# Antibody Fv variants against a DUF3006 domain-containing protein

Target sequence: MLPDGTYTAIVDRIEDGIATLEVDTEDGLSALDIETAELPAEAQTADVVLEITVTDSALADVTPEPEETADRASEAQRRFDRLSKRPPQDDDT

Starting Fv: VH: QVQLQESGPGLVKPSETLSLTCTVSGSSLSSGGWHWVRQPPGKGLEGLGVISGDGSTYYNSALMSRVTISKDNSKSQVSLKMSSLTAADTAVYYCARGFWITGFAVWGQGTTVTVSS VL: DIQMTQSPSSLSASLGDRVTISCSASQGISKYLNWYQQKPDGTVKLLIYYASNLASGVPSRFSGSGSGTDYTLTISSLQPEDIATYYCQQSHGSLRTFGGGTKLEIK

Folding the sequences together gives this model.
């Protein structure tokens, strides 16, 4: 289990009533599975950003982060738009 | 820290409905699983059911016709109702909070219910 | 509902002994198996989750192992405060179910 603290996580996928969370840690990415019903109702979709709290080496709370969810979606769309266009030719560099 | 406290009547009559409340502090009820567990005298722990953060419920199949679990997020309360009581329902009743992979990390202290004429 | 069979139902051991408690499921539970300690005053705490992970504050003399249907809890060197009843619990199904318990006493 992760050390006590607060972490940013993303709903990676939801399959067969199980939500897999991707937790961003100092040591890299870690996976955490919970029942989908244990997420808040508004957070039961892939790519939702969550704040998770670990206390006493156990998961203690899960909270949606709607601004971070929106920011992530906007950044992914900007990256997709750049990759689907032909890069401009550099004149000087 | 998350804390759970059961409350309700200690003595109820056969055929009546048991109503217990679990008061939660230090956490929202919008996430996790909120479980009821009982223990008859001299016997083991028996899960009664769960209400999850999104409001979904799942009940012990042997008891599901008599058990209802609900929650009130604004009052931070999880409730158990059990109808048609008999002496076999005499037990200590616990509430517990958990997430699937990490088990029931937080327990209430339990409340004793005696079903007797 | 998944049936959990726990053995022995009671056990008496000396301080410092190695103690092993077994738990068997009616079907494979893929390590979704937790262990709880209930003290004589009725308080319950989580010891081990997901078959082998120690919960916070649990002494390292406790360990868990197993896979499929068969799981064990081990206390490597029994201490006076370990007088308790121990329960396994499966969390593979939506309803968590418990084993019948093992009452541990010290000689």
């Amino acid at each position: 289990m992760l050390p006590d603290g607060t972490y940013t996580a993303i709903v990676d996928r939801i399959e067969d009533g199980i939500a897999t969370l991707e937790v961003d840690t100092e040591d890299g990415l870690s996976a955490l599975d919970i029942e989908t019903a244990e997420l808040p109702a508004e957070a039961q979709t892939a790519d939702v950003v969550l704040e998770i709290t670990v206390t006493d080496s156990a998961l203690a709370d899960v909270t949606p982060e709607p601004e971070e969810t929106a920011d992530r979606a906007s950044e992914a769309q900007r990256r997709f738009d750049r990759l689907s266009k032909r890069p401009p030719q550099d004149d000087d560099t | 820290q998350v804390q759970l406290q059961e409350s309700g009547p200690g003595l109820v009559k056969p055929s009546e409905t048991l109503s217990l409340t679990c008061t939660v502090s230090g956490s929202s009820l919008s996430s996790g699983g909120w479980h009821w567990v009982r223990q008859p005298p001299g016997k083991g722990l028996e899960g009664l059911g769960v209400i999850s953060g999104d409001g979904s419920t799942y009940y012990n199949s042997a008891l599901m016709s008599r058990v209802t679990i609900s929650k009130d997020n604004s009052k931070s309360q999880v409730s158990l109702k059990m109808s048609s009581l008999t002496a076999a329902d005499t037990a200590v009743y616990y509430c517990a909070r958990g997430f699937w992979i990490t088990g029931f990390a937080v327990w209430g202290q339990g409340t004793t219910v005696t079903v007797s004429s | 509902d998944i049936q959990m069979t726990q053995s022995p139902s009671s056990l008496s051991a000396s301080l410092g002994d190695r103690v092993t408690i077994s738990c068997s499921a009616s079907q494979g539970i893929s390590k979704y198996l937790n262990w709880y300690q209930q003290k004589p005053d009725g308080t319950v705490k989580l010891l081990i989750y997901y078959a082998s992970n120690l919960a916070s504050g649990v002494p390292s003399r406790f360990s868990g192992s197993g896979s499929g249907t068969d799981y064990t809890l081990t206390i490597s060197s029994l201490q006076p405060e370990d007088i308790a009843t121990y329960y396994c619990q499966q969390s593979h199904g939506s309803l968590r179910t418990f084993g019948g318990g093992t009452k541990l006493e010290i000689k």

The target is a DUF3006 domain-containing protein. The site spans the stretch from Leu32 to Gln44, a second segment from Asp56 to Val62, and the N-terminal Met1. It mixes acidic residues, including Glu35, Glu38 and Asp61, with hydrophobic ones such as Leu59 and Val62.

All structures and binding effects are computed with a model, and none is measured. Numbering runs sequentially along each chain. Residues marked heavy or light belong to the antibody, and the rest to the target.

## Heavy CDR-H1 and CDR-H2

Trial 1 puts tyrosine in place of heavy Ser52 in CDR-H2, and predicted binding is far weaker. The serine packs against Ala37, whereas the variant cannot be docked with confidence. The much larger ring may lack room in these surroundings.

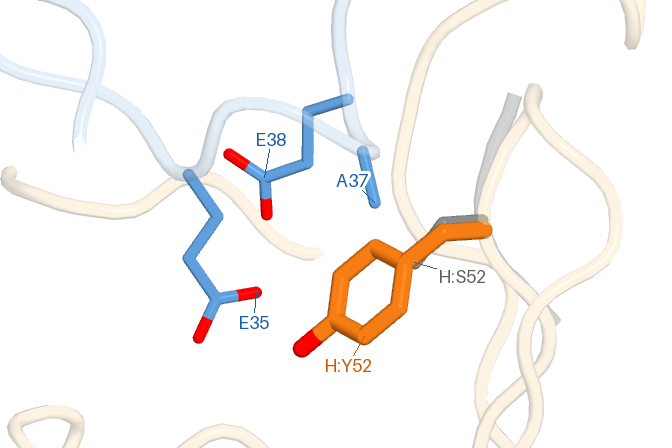
Tyrosine in place of heavy Ser52, overlaid on the earlier pose near Glu35, Ala37 and Glu38, with the old side chain gray, the new one orange and target residues blue. Only one of the repeated predictions is pictured each time, with dashes for its possible hydrogen bonds; the description keeps to bonds found in a majority of the models.

Trial 2 combines arginine in place of heavy Ser31 and aspartate in place of heavy Gly33, both in CDR-H1, with asparagine in place of light Arg96 in CDR-L3. Predicted affinity decreases sharply, and no reliable pose emerges. Originally, heavy Ser31 hydrogen-bonds to Asp61 and packs against Pro40 and Val62, heavy Gly33 grazes Glu38, and light Arg96 forms salt bridges with Glu35 and Glu38. Adding a negative charge and removing a positive one near these glutamates is plausibly unfavorable, but the swaps cannot be separated.

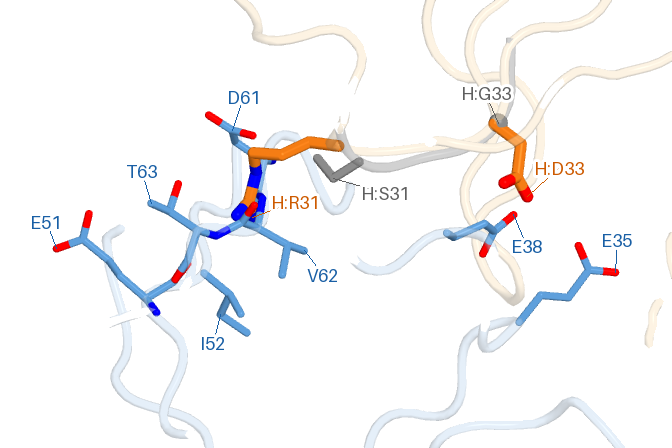
Arginine in place of heavy Ser31 and aspartate in place of heavy Gly33, overlaid on the earlier pose near Glu35, Glu38, Asp61 and Val62.

In trial 3, valine in place of heavy Trp34 in CDR-H1 is predicted to impair binding severely. The tryptophan has no persistent target contact, yet the variant's placement becomes uncertain. A large side chain here may support the loop from within.

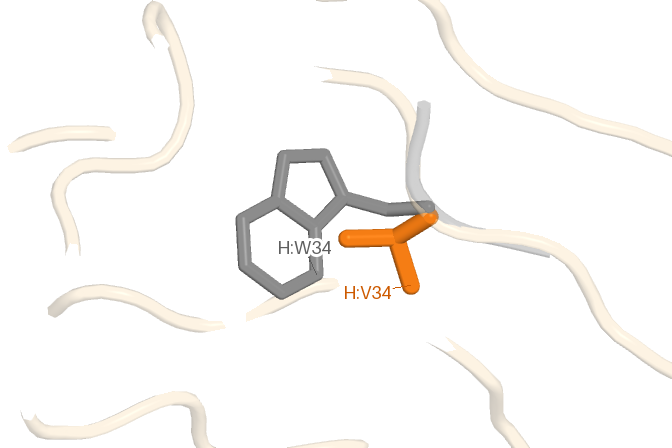
Valine in place of heavy Trp34, overlaid on the earlier pose, with no target residue close enough to show.

With serine in place of heavy Asp54 in CDR-H2, the modelled interaction in trial 4 gets much weaker. The aspartate hydrogen-bonds to Gln44, makes a backbone bond with Ala37, and packs against both residues and Ala41. The variant has no dependable pose, perhaps because serine is too short to replace the side-chain contacts.

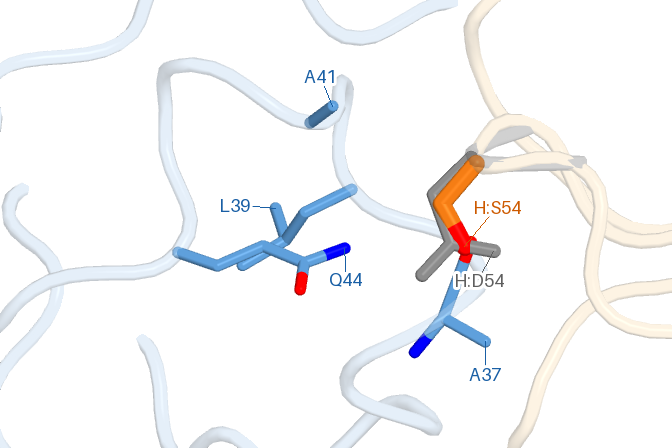
Serine in place of heavy Asp54, overlaid on the earlier pose near Ala37, Ala41 and Gln44.

## The loops around Glu35 and Ala37

Trial 5 brings together tyrosine in place of heavy Ser52, serine in place of heavy Trp100 in CDR-H3, and tyrosine in place of light Ser56 in CDR-L2. Predicted binding is stronger, making this the best design so far.

Heavy Tyr52 keeps the Ala37 contact, adds packing against Glu35 and Glu38, and hydrogen-bonds to Glu35. Heavy Ser100 gives up the tryptophan's packing against Ile18, Asp33 and Glu35, but retains the Ile34 contact and the backbone bond to Glu38, and gains a hydrogen bond to the Asp33 backbone. Light Tyr56 touches Asp56 but no longer Ser57. Since heavy Tyr52 alone fares poorly, its effect depends on the accompanying swaps. Removing the tryptophan may free space near Glu35, although no variant isolates this.

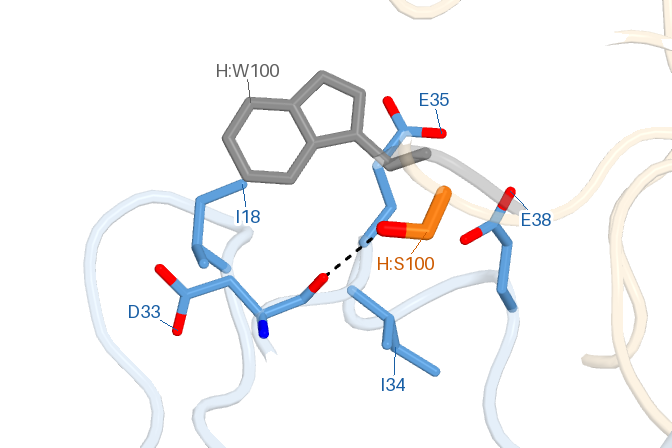
Serine in place of heavy Trp100, with Ile18, Asp33, Ile34, Glu35 and Glu38.

Trial 6 tests valine in place of heavy Asp54, and predicted affinity decreases. Valine preserves the packing and the backbone bond with Ala37, but its nonpolar side chain cannot hydrogen-bond to Gln44. Neighboring heavy Gly53 also loses its backbone bond with Ala37, and gains elsewhere, including a salt bridge from heavy Arg97 to Asp61, do not compensate. Together with trial 4, this suggests that aspartate's reach and polarity both matter.

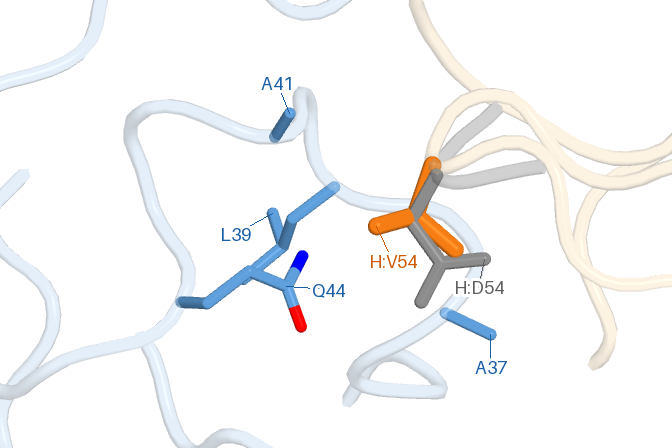
Valine in place of heavy Asp54, with Ala37, Leu39, Ala41 and Gln44.

## The base and flanks of CDR-H3

Methionine in place of heavy Phe104 in CDR-H3, the swap in trial 7, is predicted to improve binding and is carried forward. Neither residue touches the target consistently, and heavy Tyr52, Phe99 and Ser100 each lose some packing, so the contacts do not explain the gain. Flexible methionine may let the base of the loop settle differently.

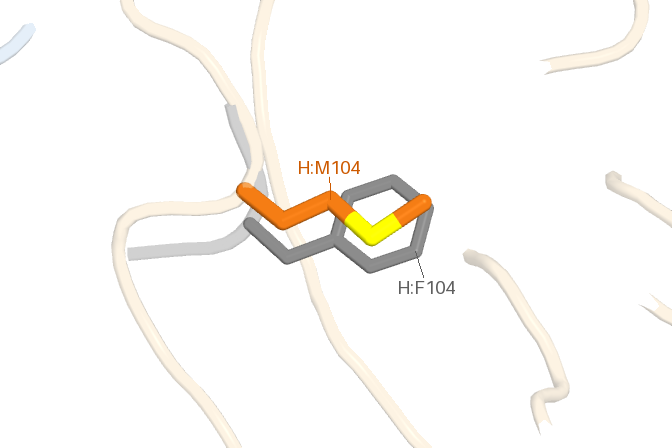
Methionine in place of heavy Phe104, with no target residue close enough to show.

In trial 8, serine in place of heavy Ala105 leaves predicted binding essentially unchanged, and the alanine stays. Both residues only brush Ala58, so the added hydroxyl seems to have little to engage.

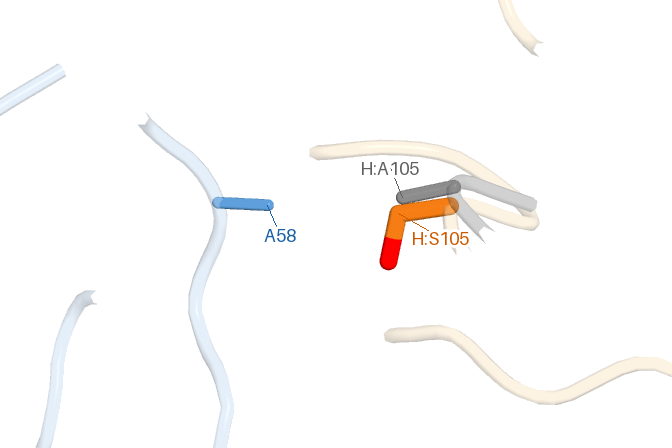
Serine in place of heavy Ala105, beside Ala58.

Trial 9 has serine in place of heavy Tyr52, along with serine in place of heavy Gly98 and leucine in place of heavy Ile101 in CDR-H3. It is far inferior by the computed score and yields no trustworthy pose. In the best design so far, heavy Tyr52 engages Glu35, Ala37 and Glu38, heavy Gly98 lies at the edge of Glu38, and heavy Ile101 rests against Leu32. Losing the ring or altering the loop could each be responsible.

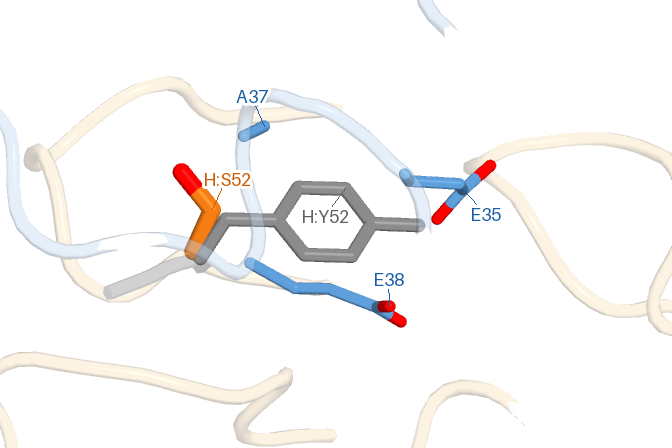
Serine in place of heavy Tyr52, overlaid on the earlier pose near Glu35, Ala37 and Glu38.

## The heavy loops beside Glu38

Predicted affinity decreases steeply in trial 10, with tyrosine in place of heavy Gly32 in CDR-H1. The glycine makes a backbone-to-backbone hydrogen bond with Glu38, while the variant has no well-defined placement. So close an approach probably leaves no room for a ring.

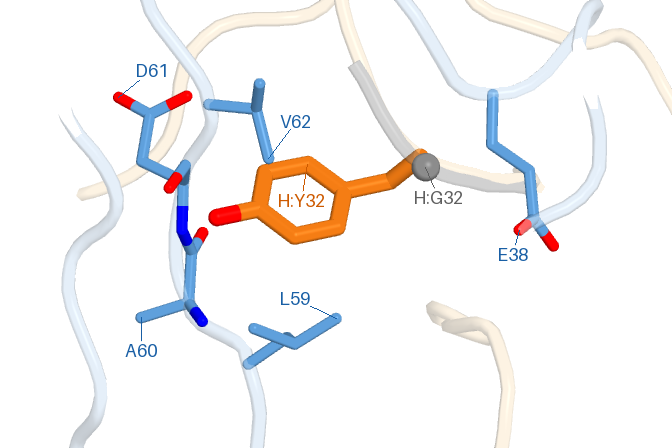
Tyrosine in place of heavy Gly32, overlaid on the earlier pose near Glu38, Leu59, Asp61 and Val62.

Trial 11 puts valine in place of heavy Ser30, also in CDR-H1, and the modelled interaction gets far weaker. The serine only skims Glu38, Leu39 and Pro40. With valine, the antibody shifts on the target and this position has no lasting contact. Such light contacts hardly explain the loss, though a branched side chain may disturb the loop's shape.

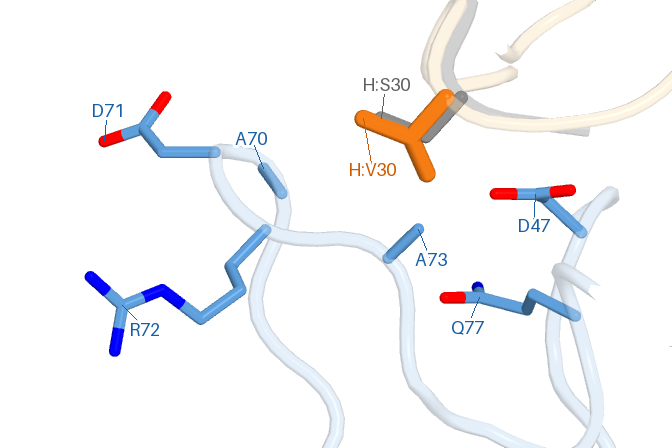
Valine in place of heavy Ser30, with the old binder overlaid on the new pose near Asp47, Asp71, Arg72 and Gln77.

For phenylalanine in place of heavy Tyr52, in trial 12, predicted binding is about the same, and tyrosine is retained. Phenylalanine loses the hydrogen bond to Glu35 but packs against Glu35, Ala37 and Glu38. The ring therefore appears to matter more than its hydroxyl.

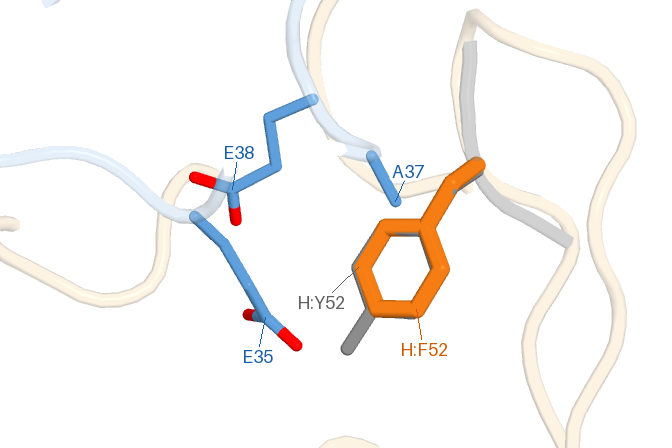
Phenylalanine in place of heavy Tyr52, with Glu35, Ala37 and Glu38.

## The tip of CDR-H3 and the supporting loops

Trial 13 combines tyrosine in place of heavy Ser100, valine in place of heavy Thr102 and glutamine in place of light Arg96. The set is predicted to impair binding greatly, and the model finds no convincing pose. Beforehand, heavy Ser100 contacts Glu35 and Glu38, heavy Thr102 packs against Met1 and Ala58, and light Arg96 pairs with both glutamates. Renewed crowding near Glu35 and loss of the positive charge are plausible causes, but neither is isolated.

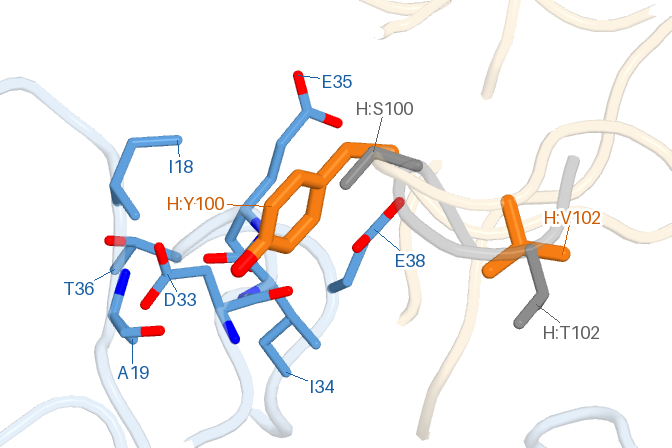
Tyrosine in place of heavy Ser100 and valine in place of heavy Thr102, overlaid on the earlier pose near Asp33, Ile34, Glu35 and Glu38.

In trial 14, valine in place of heavy Phe99 makes predicted binding much weaker. The phenyl ring lies against Glu38, Leu59 and Val62, linking the two segments of the site. The variant cannot be placed reliably, probably because valine is too small to span this patch.

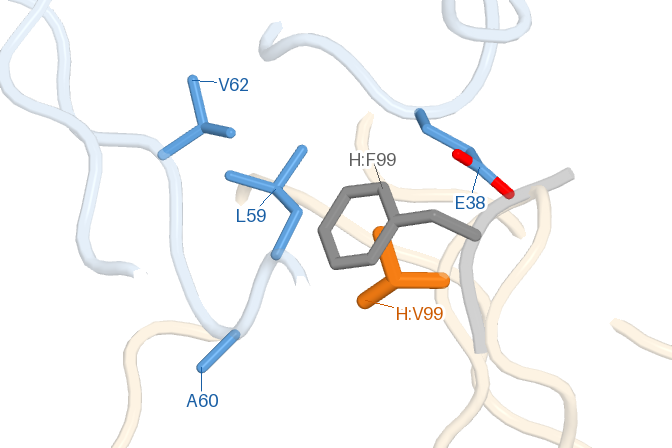
Valine in place of heavy Phe99, with Glu38, Leu59, Ala60 and Val62.

Leucine in place of heavy Thr102, in trial 15, is far inferior by the computed score. It keeps the Met1 contact and trades Ala58 for Leu59, while heavy Ser30, Tyr52 and Ser100 gain contacts. These changes do not account for the drop, though the loop may prefer a compact, polar residue here.

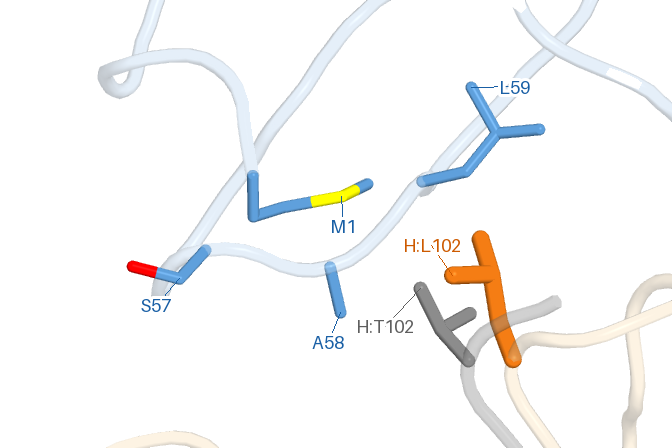
Leucine in place of heavy Thr102, with Met1, Ser57, Ala58 and Leu59.

Trial 16 introduces isoleucine in place of heavy Ser27 in CDR-H1, tryptophan in place of heavy Phe99, and tyrosine in place of light Ser94 in CDR-L3. Predicted affinity decreases greatly, and the antibody moves to another surface. Heavy position 27 exchanges a hydrogen bond to the Ala60 backbone for packing against Asp47. Heavy Trp99 leaves the Leu59 patch for Ile10, Asp12, Glu22, Phe80 and Ser84, and light position 94 moves from the fringe of Glu35 to Lys85 and Arg86. The added bulk may not fit the original site, but no single swap can be blamed.

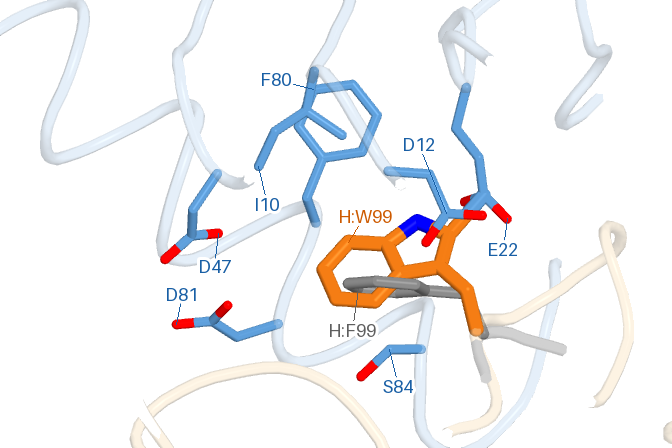
Tryptophan in place of heavy Phe99, with the old binder overlaid on the new pose near Ile10, Asp12, Glu22 and Phe80.

With phenylalanine in place of heavy Trp34, the modelled interaction in trial 17 gets stronger, and the swap is kept. Neither ring contacts the target steadily. Nearby, heavy Ser28 gains hydrogen bonds to Asp61 and heavy Ser30 takes over the Pro40 contact from heavy Ser31, while heavy Arg97 stops packing against Ala60. A somewhat smaller ring may reposition CDR-H1 while supplying support that valine could not.

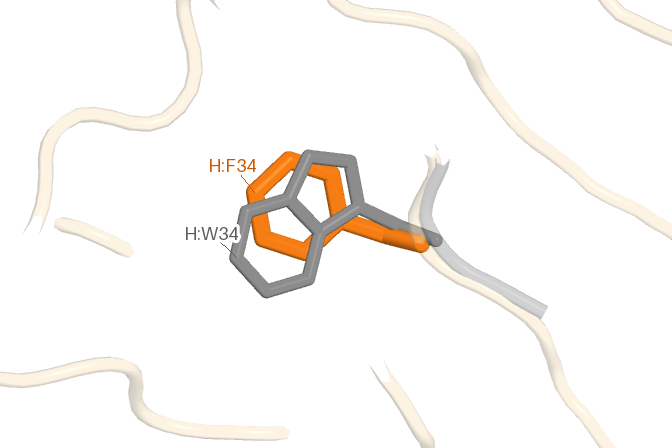
Phenylalanine in place of heavy Trp34, with no target residue close enough to show.

## The resulting interface

The best design overall comes from trial 17 and carries heavy Phe34, Tyr52, Ser100 and Met104 with light Tyr56. Its interface is modelled with confidence, and its predicted binding is far stronger than that of the starting design.

Final Fv: VH: QVQLQESGPGLVKPSETLSLTCTVSGSSLSSGGFHWVRQPPGKGLEGLGVIYGDGSTYYNSALMSRVTISKDNSKSQVSLKMSSLTAADTAVYYCARGFSITGMAVWGQGTTVTVSS VL: DIQMTQSPSSLSASLGDRVTISCSASQGISKYLNWYQQKPDGTVKLLIYYASNLAYGVPSRFSGSGSGTDYTLTISSLQPEDIATYYCQQSHGSLRTFGGGTKLEIK

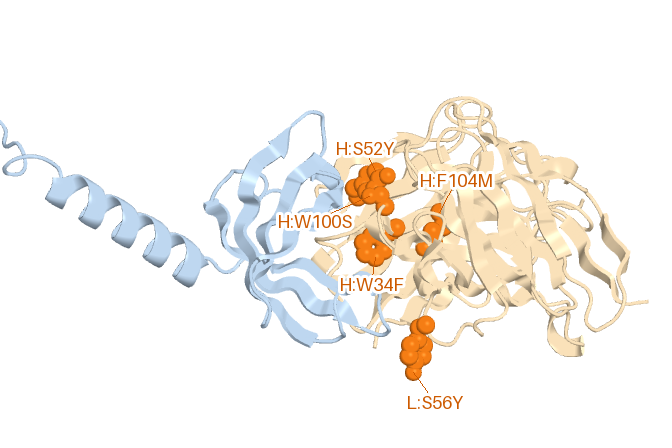
The final complex, with the target pale blue, the binder pale orange and the side chains that differ from the start as orange spheres.

The predictions favor a binder that surrounds Glu38 and reaches across to the strand from Ala58 to Val62. Heavy Phe99 suits the hydrophobic patch between them, and heavy Asp54 supplies a partner for Gln44. Heavy position 52 takes tyrosine or phenylalanine in designs that also carry heavy Ser100 and light Tyr56. Light Arg96 complements Glu35 and Glu38, although it is never swapped alone.

Small residues are favored where the loops approach closely: heavy Ser30, Gly32 and Thr102, with heavy Ser28 and Ser31 offering hydrogen bonds to Asp61. Behind the interface, the predictions prefer phenylalanine at heavy 34 and methionine at heavy 104. They argue against extra bulk at heavy 30, 32 and 102, against valine at heavy 34 or 99, against serine or valine at heavy 54, and against adding tyrosine at heavy 52 on its own.